The site on Arabidopsis thaliana two-component response regulator 24 poses a mixed chemical problem. Hydrophobic side chains on a helix lie beside lysine and arginine, with loop backbone nearby, so a binder has to cover a greasy patch while accommodating charges and polar groups.

Target sequence: MTRDQVAEELPNLAESKLTALVVDDSFVNQTIHQKLLNRLGIKNDVVTNGKEAVDVYCSGGNYDLILMDMDMPIMNGIQATKRLREMGIESKIAGVTTRANEGEKKEFMEAGLNDFQEKPLTISKLLSILHKLNFYVQT

Starting minibinder, 78 residues: PSVVEMRADLLAYTQRVIDAVGSKNLNLREYLKDMLDVVATKNFTKRDLRDFRRIVEGEFRHFKREQAAKAATGEPNQ

In silico complex, binder last:
């Protein structure tokens, strides 16, 4: 591989030490989202519902980015996002969910999201999130 | 069917969906290719494989609905 070919490949964000929390009740989606984050060198953890996400932060956990699904049992993504913001959490939260109507999208954004992407999540959509939230920096 | 048989069937089905989507939806095609890779390289339960299958089936139904809607807007009976 030449220097020029390396410059044209996907970014490697491992040195940034960025961390992400995947919040999704589907093992399939958890696995796909972790694969995408791993391809970019982003350390990540998974929880299975909104209550677990809140509990992680209550226990002193912290992440730069949260990928938050909307529809989950126990505590959904809207409720979890609201709760995290009420706790003063400033982590960036990107909603990643199935096709939602305009009212659901609005409610989720108003809960405190920084960005929103519809499933399926792809590397291109993940890079778009990172760019919009200023995690992906050219230097 | 066994886990091995379910995995093989899912991989074959997902590949057929990838082929049918073609260039008509590049985001879905990219996602389905990532799905194939995950299914091929990780151990999953029968329940997990059924969940993977439901997701691929749902995405394909949505894709077909979008294609039908494009065809309907071009119909001459307006």
């Amino acid at each position: 591989m030449t220097r020029d070919q390396v410059a044209e490949e996907l970014p490697n964000l491992a040195e940034s030490k960025l961390t992400a929390l995947v919040v999704d009740d589907s093992f399939v989606n958890q696995t796909i989202h972790q694969k995408l984050l791993n391809r970019l060198g982003i350390k990540n953890d998974v929880v299975t519902n909104g209550k677990e996400a809140v509990d992680v932060y209550c226990s002193g956990g912290n992440y730069d980015l949260i990928l938050m699904d909307m529809d989950m049992p126990i505590m959904n993504g809207i409720q979890a996002t609201k709760r995290l913001r009420e706790m003063g959490i400033e982590s960036k939260i990107a909603g990643v969910t199935t096709r939602a109507n305009e009212g659901e999208k609005k409610e989720f954004m108003e809960a405190g999201l920084n960005d929103f992407q519809e499933k399926p999540l792809t590397i291109s959509k993940l890079l778009s999130i990172l760019h919009k939230l200023n995690f992906y920096v050219q230097t | 069917p066994s886990v091995v048989e379910m995995r093989a069937d899912l991989l074959a089905y997902t590949q057929r969906v990838i082929d049918a989507v073609g260039s008509k939806n590049l985001n879905l095609r990219e996602y389905l290719k990532d799905m194939l890779d995950v299914v091929a390289t990780k151990n999953f339960t029968k329940r997990d494989l059924r969940d993977f299958r439901r997701i691929v089936e749902g995405e394909f139904r949505h894709f077909k609905r979008e294609q039908a809607a494009k065809a309907a807007t071009g119909e001459p009976n307006q």

Binder helix 2 initially lies against target Thr31, Ile32, Lys35, Arg39, Pro120 and Thr122. The following loop and helix 3 reach target Phe27, Val28 and Arg99. Every structure and binding outcome here is computed, not measured.

## Variant 1: F44Y

Binder Phe44, in the loop between helices 2 and 3, rests on target Phe27. If F44Y is applied, predicted binding goes up, and this variant becomes the current lead.

Tyr44 keeps that contact, and binder Phe52 joins it. Farther away, binder Asn27 gains hydrogen bonds to target Thr122 and the Pro120 backbone. The benefit may come from better overall seating, since the new hydroxyl has no evident partner.

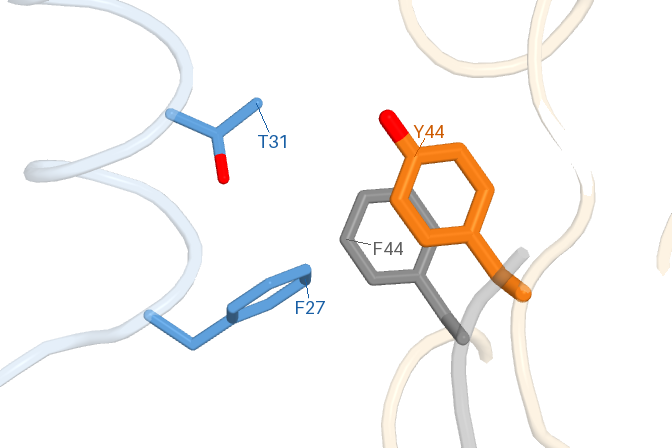
F44Y near target Phe27 and Thr31, with the old side chain gray, the new one orange and target residues blue. These views use one predicted model apiece and draw its polar contacts as dashes; only those that persist from model to model count as bonds in the text.

## Variant 2: D51Q

Asp51, in binder helix 3, only grazes target Val28. The binder bearing D51Q is predicted to outperform the current lead, so the replacement is kept.

Gln51 lies against target Phe27. A longer, neutral side chain probably suits this hydrophobic patch better than a carboxylate, which is costly to strip of water.

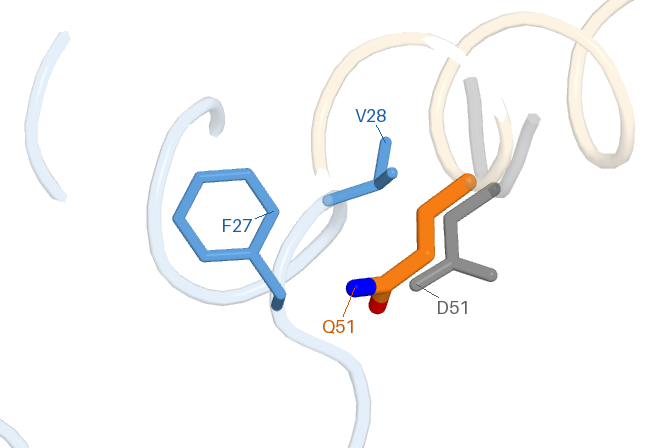
D51Q beside target Phe27 and Val28.

## Variant 3: H62K

His62, in binder helix 3, leans on target Arg99 and hydrogen-bonds to it. For H62K, the direction of predicted binding is downward, and histidine stays.

Lys62 forms a salt bridge with target Glu118 instead, while binder Asn27 loses its bond to the target backbone and binder Gln51 leaves target Phe27. The new ion pair apparently cannot repay these losses, and a positive charge may be unwelcome near the arginine.

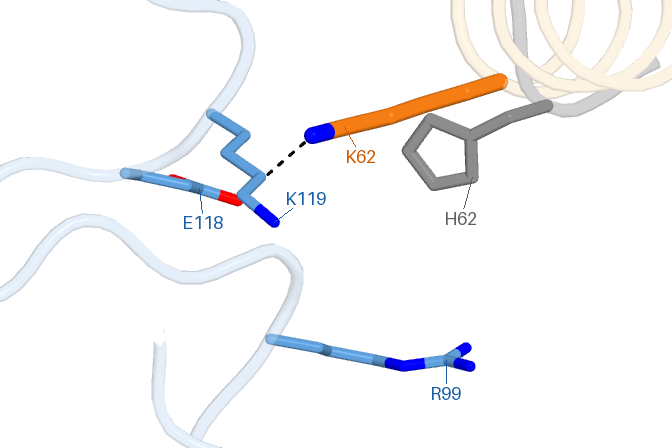
H62K with target Arg99, Glu118 and Lys119.

## Variant 4: D37W+Q51L

Asp37, in binder helix 2, makes a salt bridge with target Lys35, and binder Gln51 touches target Phe27. If D37W+Q51L is applied, predicted binding falls sharply, and neither replacement is kept.

The binder cannot be placed reliably, so its new contacts are unknown. Losing the salt bridge is a plausible cause, but this pair does not separate the two effects.

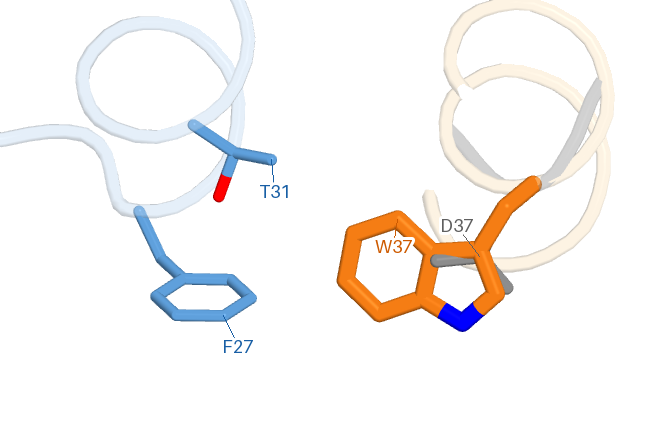
D37W with target Phe27 and Thr31.

## Variant 5: D37Y

Here binder Asp37, the partner of target Lys35, changes alone. The binder bearing D37Y is predicted to underperform the current lead by a wide margin, and it is set aside.

Again no dependable binding arrangement emerges. An aromatic replacement here is enough for a large predicted loss, perhaps through lost charge, added bulk or both.

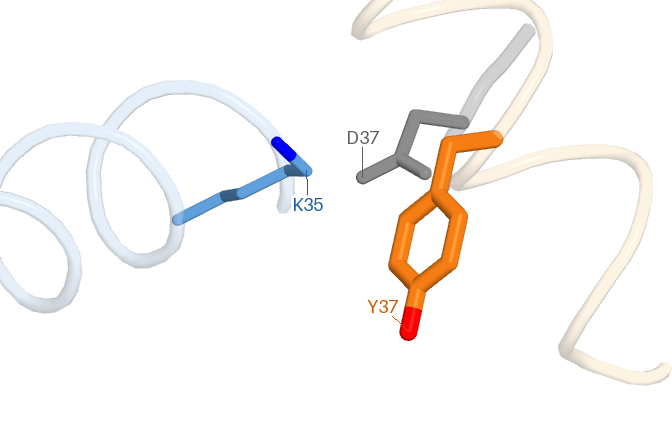
D37Y beside target Lys35.

## Variant 6: N27I

Asn27, in binder helix 2, hydrogen-bonds to target Thr122 and the Pro120 backbone, and touches target Lys125. For N27I, modelled binding moves downward, leaving the lead unchanged.

The binder docks differently, with Ile27 against target Leu10 and Asn12. Isoleucine's side chain cannot hydrogen-bond, which suggests that the amide helps locate the binder.

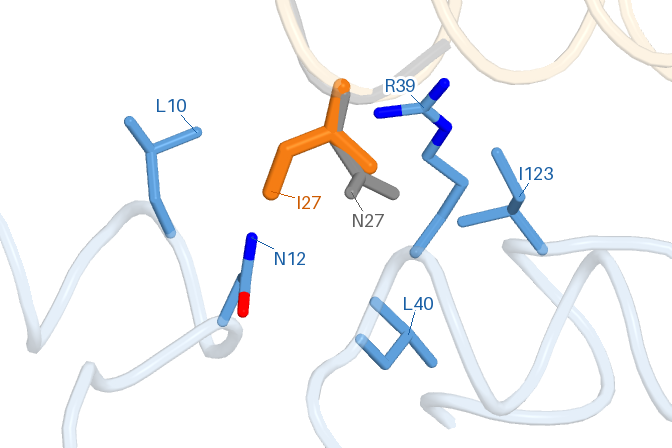
N27I with target Leu10, Asn12, Arg39, Leu40 and Ile123.

## Variant 7: D37E+D48Q

Binder Asp37 pairs with target Lys35, while Asp48 in binder helix 3 sits against target Phe27. If D37E+D48Q is applied, predicted binding rises, and both replacements carry forward.

Glu37 keeps the salt bridge and adds one to target Arg3. Gln48 stays on target Phe27, although binder Gln51 loses that contact. Longer reach at 37 and removal of a charge beside the ring could each help, but neither is tested alone.

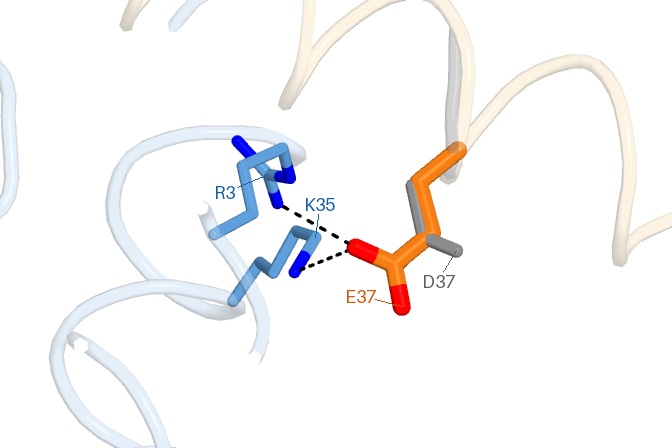
D37E with target Arg3 and Lys35.

## Variant 8: N27Q+H62K

Binder Asn27 bonds to target Pro120 and Thr122, and binder His62 rests on target Arg99. The binder bearing N27Q+H62K is predicted to underperform the current lead and is dropped.

Gln27 merely brushes target Thr122 and Lys125, and Lys62 finds no lasting partner. H62K is already unfavorable alone, so glutamine need not be to blame.

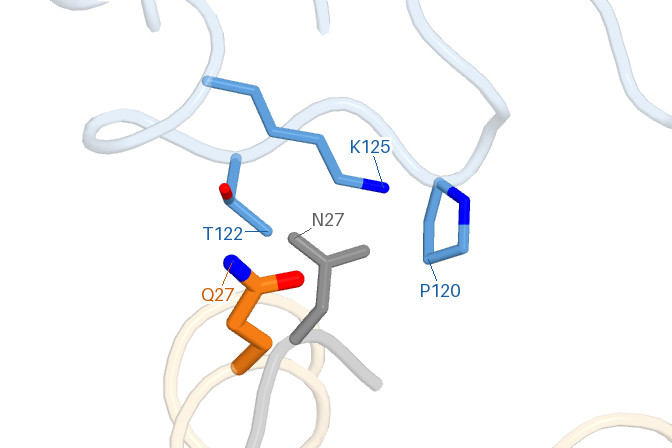
N27Q near target Pro120, Thr122 and Lys125.

## Variant 9: M35V+Y44L

Met35, in binder helix 2, now contacts target Val28, and binder Tyr44 covers target Phe27. For M35V+Y44L, predicted binding moves upward, making this the current lead.

Leu44 still meets target Phe27, so that contact does not require an aromatic ring. Val35 only skims target Ile32, while binder Lys42 and Phe52 gain contact with target Thr31. Smaller side chains may let their neighbors settle closer, though the credit cannot be divided.

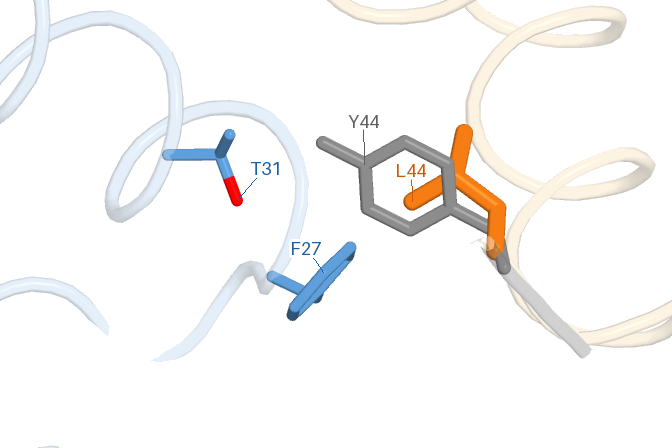
Y44L beside target Phe27 and Thr31.

## Variant 10: N27L+F52M

Binder Asn27 bonds to the target loop at Pro120 and Thr122. Phe52, in binder helix 3, spans target Phe27, Val28, Thr31 and Ile32. If N27L+F52M is applied, predicted binding drops steeply, and the lead stands.

The binder shifts, putting Leu27 on target Arg39 and Leu40 and leaving Met52 with only target Ile32. This echoes N27I, and losing the ring's broad coverage may add to the damage.

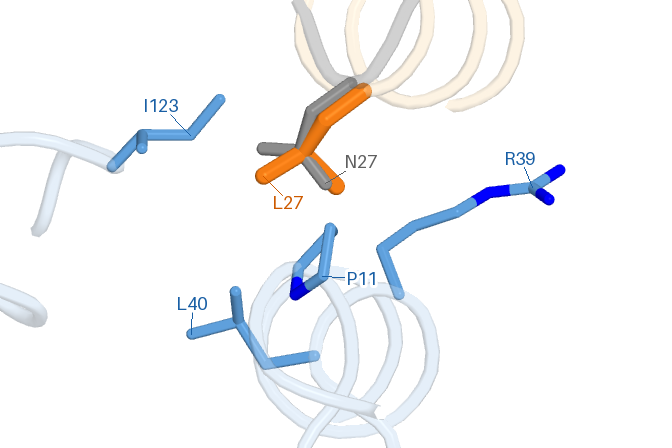
N27L with target Pro11, Arg39, Leu40 and Ile123.

## Variant 11: N27H+H62K

In the lead, binder Asn27 hydrogen-bonds to the target loop, and binder His62 to target Arg99. The binder bearing N27H+H62K falls behind in predicted binding and is not kept.

His27 only touches target Lys125, and Lys62 again turns to target Glu118. The lost hydrogen bonds probably matter, but H62K obscures the effect of His27 itself.

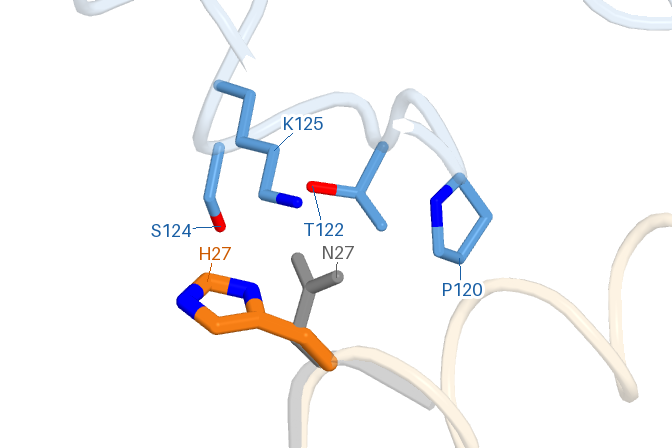
N27H near target Pro120, Thr122, Ser124 and Lys125.

## Variant 12: N27Q+E30Q

Binder Asn27 holds target Pro120 and Thr122. One helical turn along, binder Glu30 touches target Thr122 and hydrogen-bonds to target Ser124 and the Ile123 backbone. For N27Q+E30Q, predicted binding shows no clear movement, so the lead is retained.

Gln27 bonds to target Thr122 and Ser124, while Gln30 scarcely reaches target Arg39. The new bonds from position 27 may offset those surrendered.

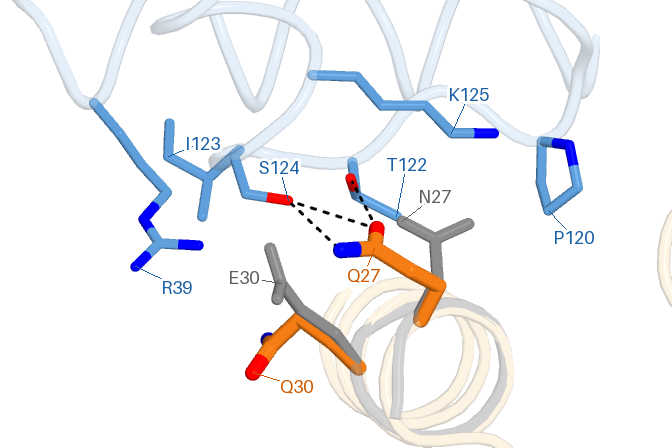
N27Q+E30Q with target Arg39, Pro120 and Thr122 through Lys125.

## Variant 13: V38E

Val38, in binder helix 2, sits against target Thr31 and Lys35. If V38E is applied, predicted binding stays about flat, and valine remains.

Glu38 preserves those contacts and adds a salt bridge to target Lys35. That lysine already pairs with binder Asp34 and Glu37, so another acid may add little. Elsewhere, binder Glu59 gains a salt bridge to target Arg99 as binder His62 loses its hydrogen bond there.

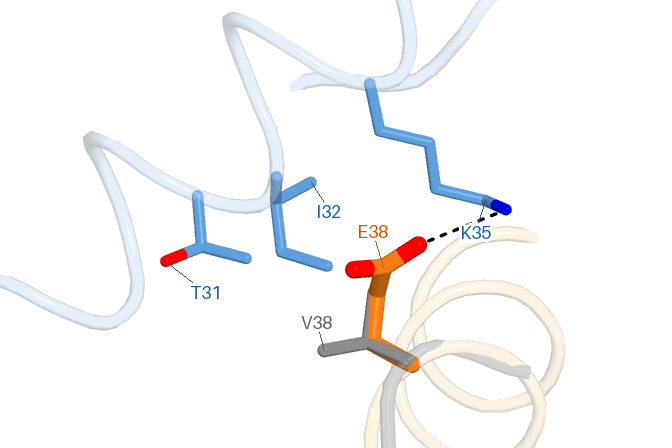
V38E beside target Thr31, Ile32 and Lys35.

## Variant 14: Q48W+H62D

Binder Gln48 contacts target Phe27, and binder His62 bonds to target Arg99. The binder bearing Q48W+H62D is predicted to fall far below the current lead and is discarded.

Tryptophan near phenylalanine and aspartate near arginine sound complementary, yet the modelled placement is too uncertain for contacts to explain the loss.

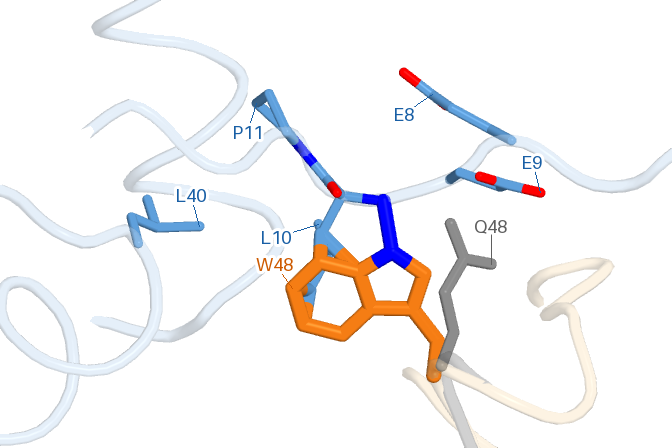
Q48W with target Glu8, Glu9, Leu10, Pro11 and Leu40.

## What the predictions favor

The best design is variant 9, with far better predicted binding than the start and a confidently modelled interface. Relative to the start, it carries M35V+D37E+F44L+D48Q+D51Q.

Final sequence: PSVVEMRADLLAYTQRVIDAVGSKNLNLREYLKDVLEVVATKNLTKRQLRQFRRIVEGEFRHFKREQAAKAATGEPNQ

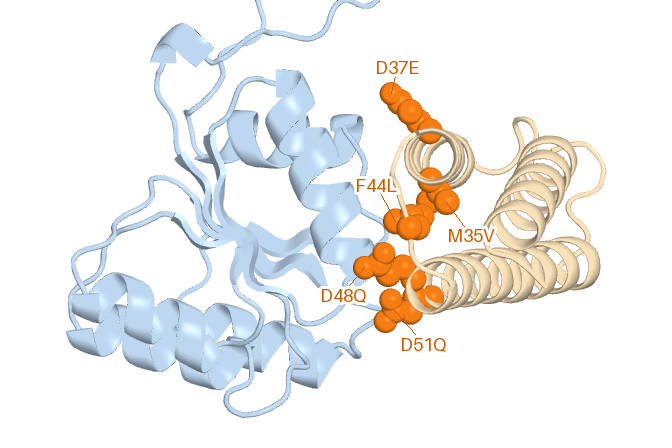
The final complex, with the target pale blue, the binder pale orange and side chains that differ from the start as orange spheres.

Over the target patch of Phe27, Val28, Thr31 and Ile32, the predictions favor hydrophobic cover from binder Tyr31, Leu44, Phe52 and Ile55, with neutral glutamines at 48 and 51. Target Lys35 and Arg39 are met by acids at binder positions 34 and 37, while another at 38 brings no clear gain.

At the edges, they favor an amide at binder position 27 facing the target loop, supported by binder Glu30, and histidine at 62 facing target Arg99, which also pairs with binder Glu66. On the binder, they argue against aliphatic side chains at 27, aromatics at 37, lysine at 62, and the pairs N27L+F52M and Q48W+H62D.